# Nanobody variants against a bacterial response regulatory domain

The target was a bacterial response regulatory domain-containing protein.

Target sequence: MRRKKVLLVDDSHTVLMLHQMMMVERGYETLIARDGLEALARVEVEAPDLVVLDIHMPHLDGLQTCRALRERESTRHTPIILCSTRMEPASVQAGFDSGCTDYLTKPFAGSELAALLNRYLGSERGTRGD

Starting nanobody (VHH), numbered sequentially along the chain: EVQLVESGGGLVKPGGSLRLSCAASGFTFSRNVMFWFRQAPGKEREFVSAIFFSGSTHYADSVKGRFTISRDNAKNSLYLQMNSLRAEDTAVYYCVTVVIRNDHSDEYWGQGTLVTVSS

Backbone model:
């Protein structure tokens, strides 16, 4: 069975390494991008099964990136989890308005991210009766 | 070497039209997402539009319905047709791409072309 592929998008090298370690330990294949421009270029080369997308990035932020991914047919339904330190209702609403699947407030435990990945990529994720 | 050279900028009255071009070289143009960004005086660079190699497009809300991005892979050229121009469209417009390498990627920006919308 092919390992599920997670695209990790964050402008912090340290955050990318941390999230990559968390995901590889749990059996996921990872792709990385350092901003929204790279993320959009990366999905042209290799399709991810899920995207973990930081909001605050230079040039093209996570909200803009999420909107662009939703207008692209091959990623229109791909699970996108937005990550942010902002938890205000307006910030969360902006995330969902951009078309994200879920919103995760930083900092979070590896188990919290893993639970979301299992929910959206697991064999029983929302596609059949659980 | 990757090179992106914009052209077609100029002075135009409100309501007018311009077509920007970007000549690209040094990478496989047909397999890369291409972007237009712009920077107005005293402001940060802002996203305008993207076109994927599949042909899908995305636009900033401020230009949607007025601007059209396109590409000609045979000529290695990216275009931006700008209609119904407004004063707030005044900016330097940049052609941008990201080239994916084996274990890293490189971001490239052209030198830009100035568009001035004024009475």

All structures and binding effects described here were predicted by computation, not measured in a laboratory.

## Candidate 1: F35L

Computationally, the binder carrying F35L bound less well than the starting sequence, which remained the parent. In CDR1, Phe35 had rested against the target's Leu37 and Leu40, whereas the leucine variant could not be placed with confidence. Leucine is also hydrophobic, so the loss may have reflected the greater reach and flat face of the ring it replaced.

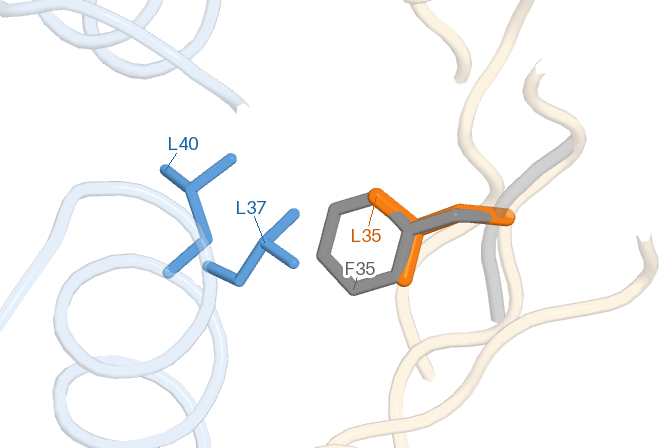
F35L laid onto the parent's pose near target Leu37 and Leu40, with the old side chain in gray, the new one in orange and target residues in blue. These views use one predicted model apiece and draw its polar contacts as dashes; the description keeps to bonds found in a majority of the models.

## Candidate 2: F52Y

With F52Y, the binder was predicted to bind less readily than the parent sequence, and the replacement was dropped. Phe52 in CDR2 had lain against target Leu40, Glu44 and Arg72. No reliable binding mode emerged for the variant. Tyrosine adds only a hydroxyl, which suggested that this site had little tolerance for extra length or polarity at the ring's tip.

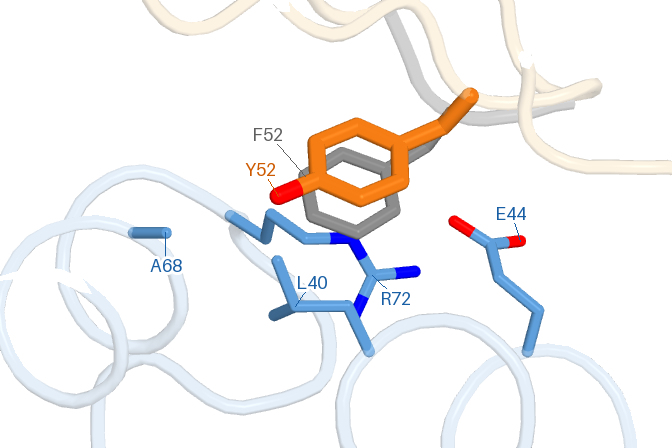
F52Y with target Leu40, Glu44, Ala68 and Arg72.

## Candidate 3: H58F

Given H58F, the candidate was expected to surpass the parent sequence in binding, and it became the new parent. His58 in CDR2 had contacted target Arg67, Ala68 and Glu71, forming a hydrogen bond to the glutamate. Phe58 instead lay along Gln64, Arg67 and Ala68 of the same helix.

The hydrogen bond disappeared, as did a salt bridge between the binder's framework Lys64 and target Glu71. Covering the alanine and the aliphatic parts of its neighbors with a nonpolar ring apparently outweighed both losses.

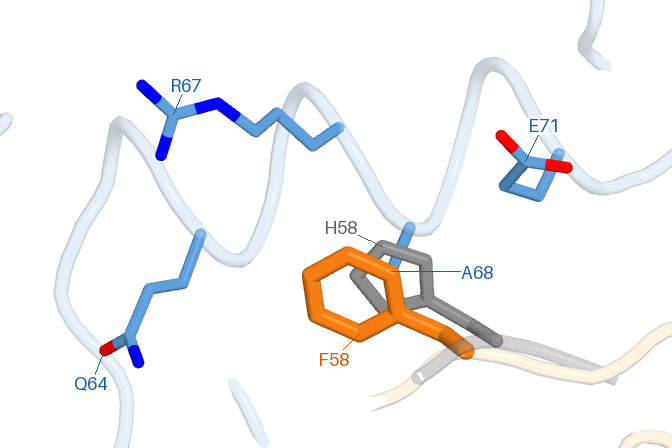
H58F beside target Gln64, Arg67, Ala68 and Glu71.

## Candidate 4: F52Y

Modelled on the H58F background, the binder carrying F52Y bound less favorably than the parent sequence and was set aside. The parent's Phe52 had touched target Leu40, Glu44, Ala68 and Arg72, while the tyrosine variant again lacked a trustworthy placement. The change elsewhere in CDR2 did not appear to have made the hydroxyl acceptable.

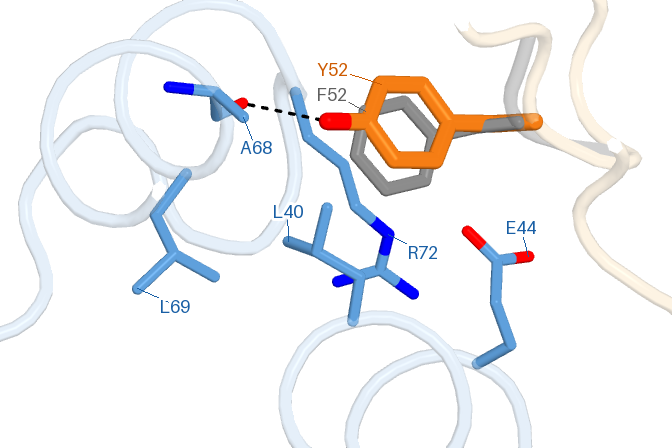
F52Y among target Leu40, Glu44, Ala68, Leu69 and Arg72.

## Candidate 5: I100E

Once I100E was introduced, the binder was predicted to engage the target far less readily, so the parent sequence stood. Ile100 in CDR3 had covered target Ala41, Arg42 and Val45. The glutamate variant had no well-defined position on the target. Although Arg42 offered an opposite charge, stripping water from a carboxylate next to alanine and valine was probably too costly.

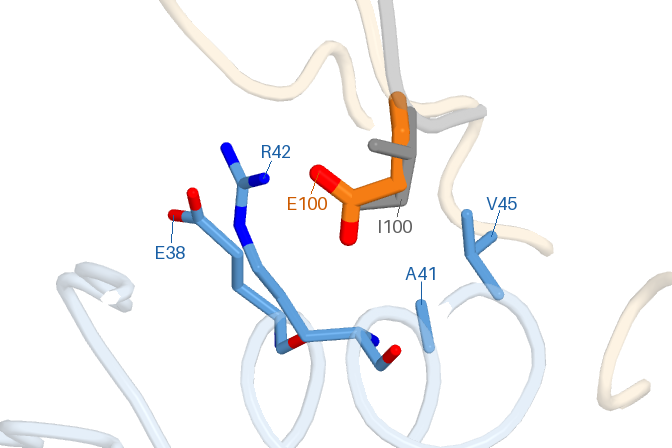
I100E laid onto the parent's pose, with target Glu38, Ala41, Arg42 and Val45.

## Candidate 6: E107L

Given E107L, the candidate was expected to bind far better than the parent sequence, and the replacement was carried forward with H58F. Glu107 in CDR3 had sat close to target Asp35, bringing like charges together. Leu107 was neutral and packed against target His59. Relief of repulsion and the new packing could both have contributed, and this replacement did not separate them.

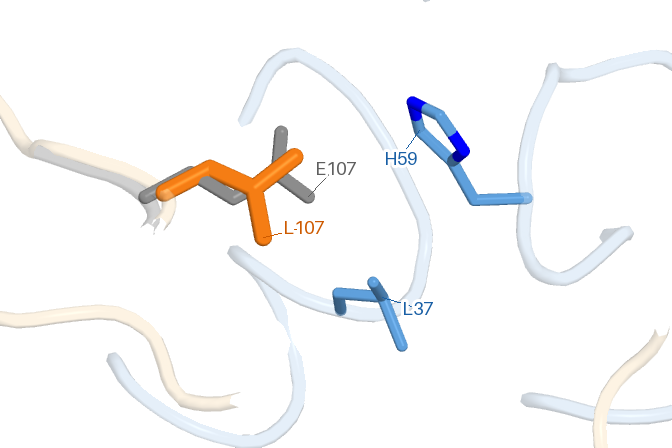
E107L with target Leu37 and His59.

## Candidate 7: T57R

Computationally, the binder carrying T57R bound comparably to the parent sequence, which was retained. Thr57 in CDR2 had only grazed target Glu71, and Arg57 did no more. The opposite charges formed no salt bridge, suggesting that this position was too peripheral for the added charge to matter.

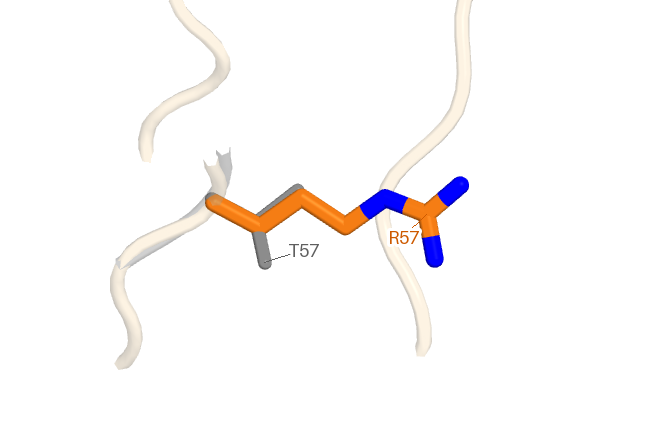
T57R, with no target residue near enough to be drawn.

## Candidate 8: V33W

With V33W in place, predicted binding was far weaker than that of the parent sequence, and valine was kept. Val33 in CDR1 had fitted against target Ala41 and Glu44. The tryptophan variant yielded no dependable complex. A large indole probably could not fit where a short side chain had already reached the target helix.

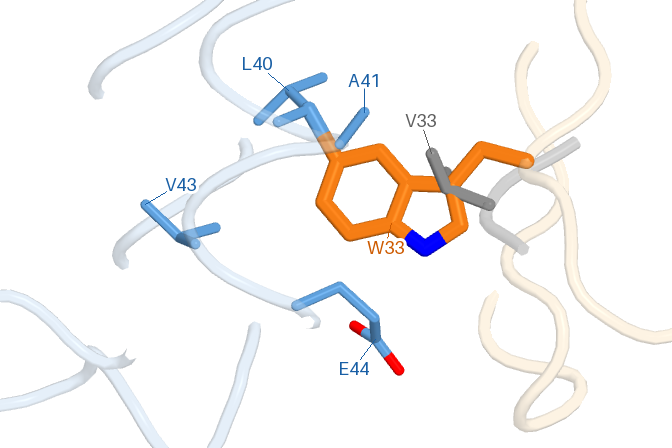
V33W near target Leu40, Ala41, Val43 and Glu44.

## Candidate 9: H104D

Given H104D, the candidate was expected to roughly equal the parent sequence in binding, and it was not adopted. His104 in CDR3 had made no consistent contact with the target. Asp104 formed a salt bridge with target Arg34, and the binder's Asn102 gained a backbone hydrogen bond to target Arg42. These contacts did not explain the unchanged outcome, though competition from water may have offset their value.

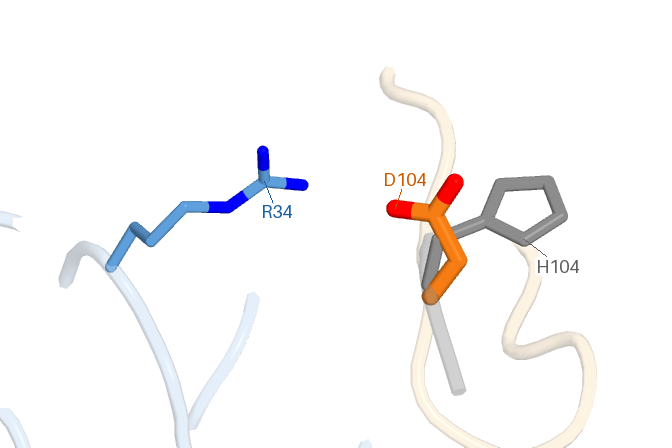
H104D beside target Arg34.

## Candidate 10: I100F

In the computation, the binder carrying I100F bound far less favorably than the parent sequence and was discarded. Phe100 touched the same target residues as Ile100 had: Ala41, Arg42 and Val45. Elsewhere, however, binder Val33 lost its packing against target Glu44, and binder Ser105 lost its packing against target Glu38. The bulkier ring may have propped neighboring parts of the interface apart, so hydrophobicity alone seemed insufficient here.

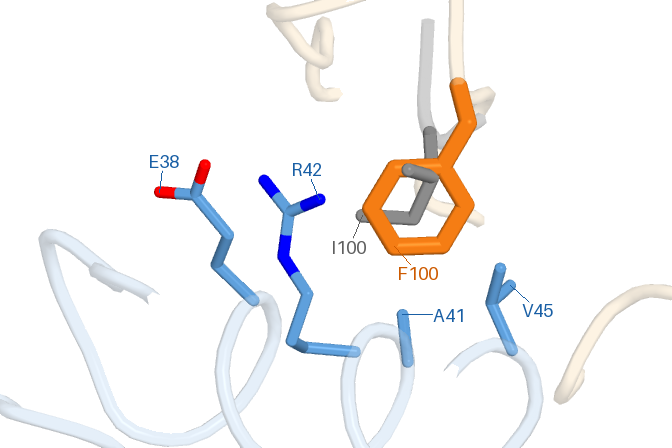
I100F with target Glu38, Ala41, Arg42 and Val45.

## Candidate 11: F52Y

When F52Y was added to the parent sequence bearing H58F and E107L, the binder was predicted to bind far less readily, and Phe52 stayed. Tyr52 preserved the ring's contacts with target Leu40, Glu44 and Arg72 and added a hydrogen bond to the backbone of target Ala68. Meanwhile, binder Val33 no longer rested on target Glu44. Accommodating the hydroxyl may have disturbed the fit by more than the hydrogen bond repaid, although the contacts left the size of the loss unexplained.

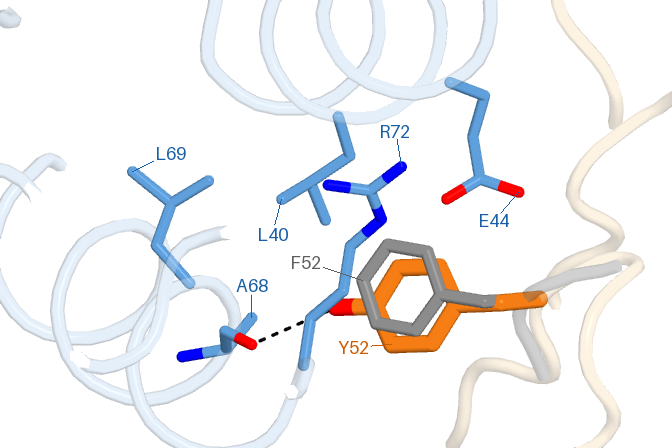
F52Y alongside target Leu40, Glu44, Ala68, Leu69 and Arg72.

## Candidate 12: V33H

Given V33H, the candidate was expected to fall far short of the parent sequence in binding and was not kept. Val33 had sat against target Ala41 and Glu44, but the histidine variant's placement was uncertain. Histidine is smaller and more polar than tryptophan, yet both rings exceed valine in size. Together, the two replacements pointed to limited space at this CDR1 position.

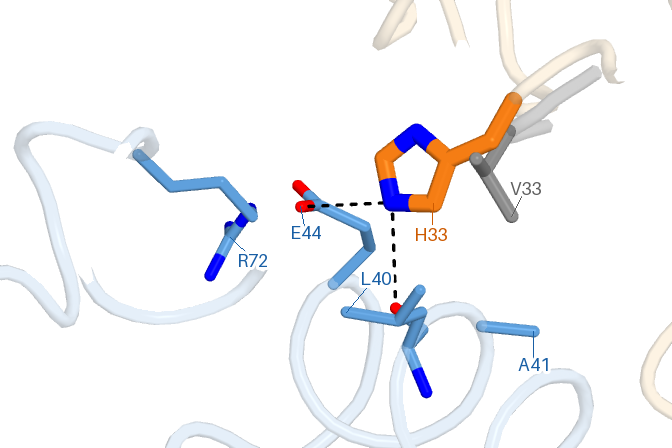
V33H with target Leu40, Ala41, Glu44 and Arg72.

## Candidate 13: F58Q

Computationally, the binder carrying F58Q bound much more poorly than the parent sequence, which went forward unchanged. Phe58 had covered target Gln64, Arg67 and Ala68, and no convincing arrangement was found with glutamine. A flexible, polar amide presumably could not replace a flat, nonpolar surface, consistent with the earlier preference for phenylalanine over histidine.

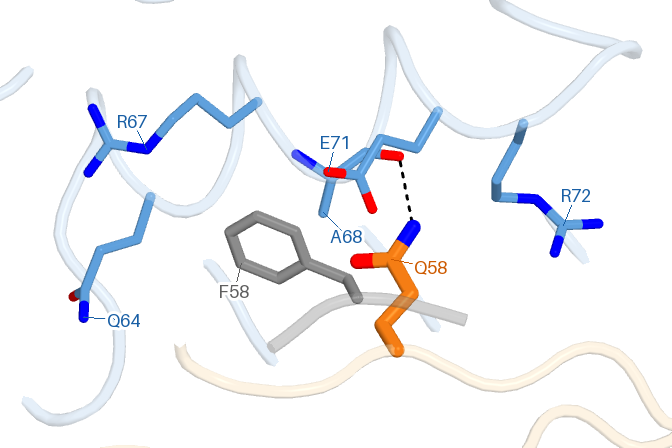
F58Q near target Gln64, Arg67, Ala68, Glu71 and Arg72.

## Candidate 14: F52R

After the F52R replacement, the binder was predicted to bind far less readily, and the parent sequence was retained. Phe52 had packed among target Leu40, Glu44 and Arg72, whereas the arginine variant could not be positioned reliably. Arginine could in principle pair with Glu44, but it would also bring positive charge toward Arg72 and the nonpolar Leu40. As with tyrosine, a longer and more polar side chain seemed ill suited to the site.

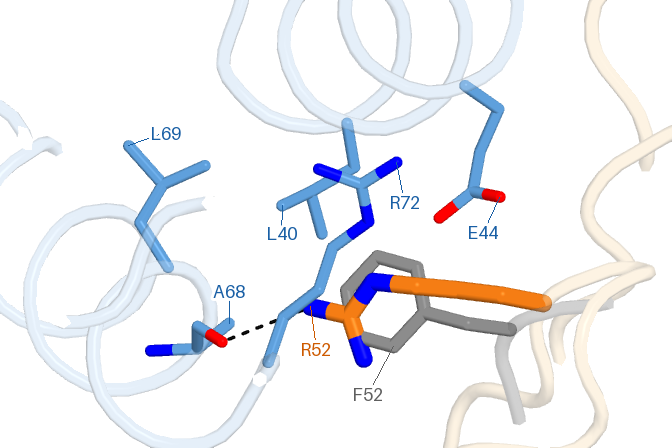
F52R among target Leu40, Glu44, Ala68, Leu69 and Arg72.

## Candidate 15: S105E

Given S105E, the candidate was expected to trail far behind the parent sequence in binding, so serine remained. Ser105 in CDR3 had both touched and hydrogen-bonded to target Glu38. The variant gave no credible bound structure. Exchanging a small hydrogen-bond donor for a longer, negatively charged side chain likely turned attraction into repulsion.

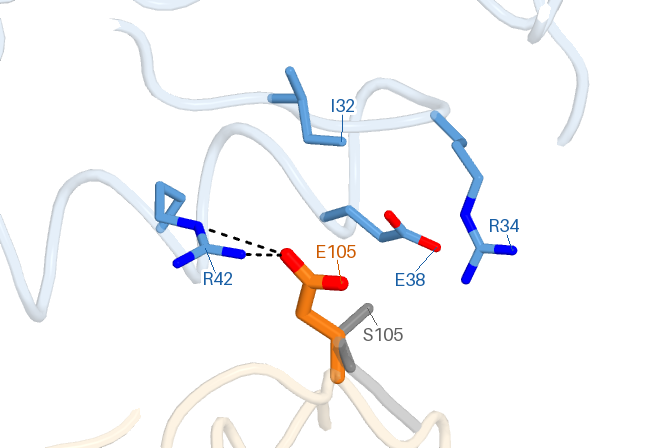
S105E with target Ile32, Arg34, Glu38 and Arg42.

## Candidate 16: F53V

With F53V, the binder was predicted to bind more readily than the parent sequence, and the replacement was kept. Phe53 in CDR2 had leaned on target Glu44 and hydrogen-bonded to it through the binder's backbone. Val53 did the same, so the contacts did not account for the gain. The ring appeared dispensable, and a compact side chain may simply have suited the loop better.

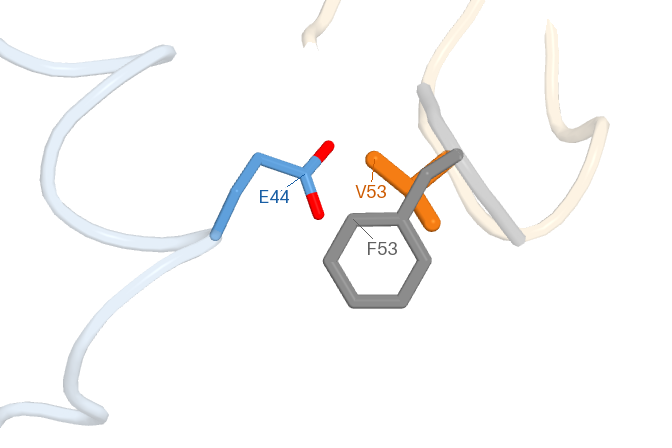
F53V beside target Glu44.

## The resulting design

The best design overall combined H58F, E107L and F53V. It was predicted to bind far better than the starting nanobody, and its interface was modelled with confidence.

Final sequence: EVQLVESGGGLVKPGGSLRLSCAASGFTFSRNVMFWFRQAPGKEREFVSAIFVSGSTFYADSVKGRFTISRDNAKNSLYLQMNSLRAEDTAVYYCVTVVIRNDHSDLYWGQGTLVTVSS

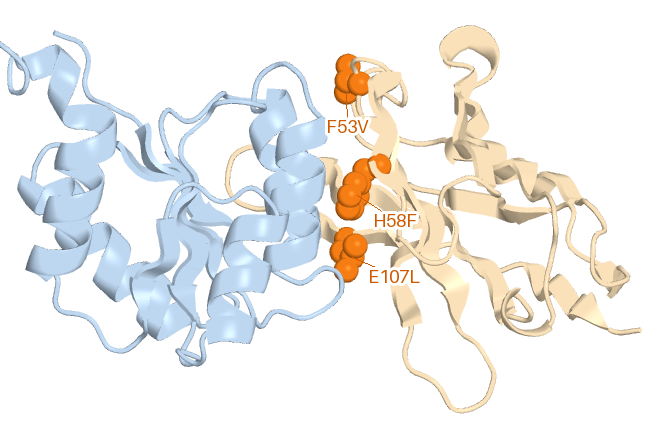
The whole final complex, with the target in pale blue, the binder in pale orange and the side chains changed by F53V, H58F and E107L as orange spheres.

## What the predictions favored

The predictions favored closely fitted nonpolar side chains over two target helices. Along the helix spanning target Leu37 to Val45, the binder used Val33, Phe35, Phe52, Val98 and Ile100. Binder Phe58 covered Gln64, Arg67 and Ala68 on the other helix, which Phe52 also reached. At a nearby target loop, binder Leu107 and framework Phe37 met His59, while framework Phe47 met Leu60. Binder positions 37, 47 and 98 were never varied, so their preferences remained untested.

Among the binder residues compared, phenylalanine was preferred at 35, 52 and 58, and compact, branched side chains at 33, 53 and 100. Near the target's acidic residues, the predictions favored a small hydrogen-bond donor at 105, facing Glu38, and a neutral leucine at 107, where glutamate had approached Asp35.

They disfavored rings at binder positions 33 and 100, more polar side chains at 52 and 58, and glutamate at 100, 105 and 107. Added charges at the peripheral positions 57 and 104 made little difference. A new hydrogen bond or salt bridge did not by itself signal better predicted binding, which appeared to depend more on shape, nonpolar coverage and keeping like charges apart.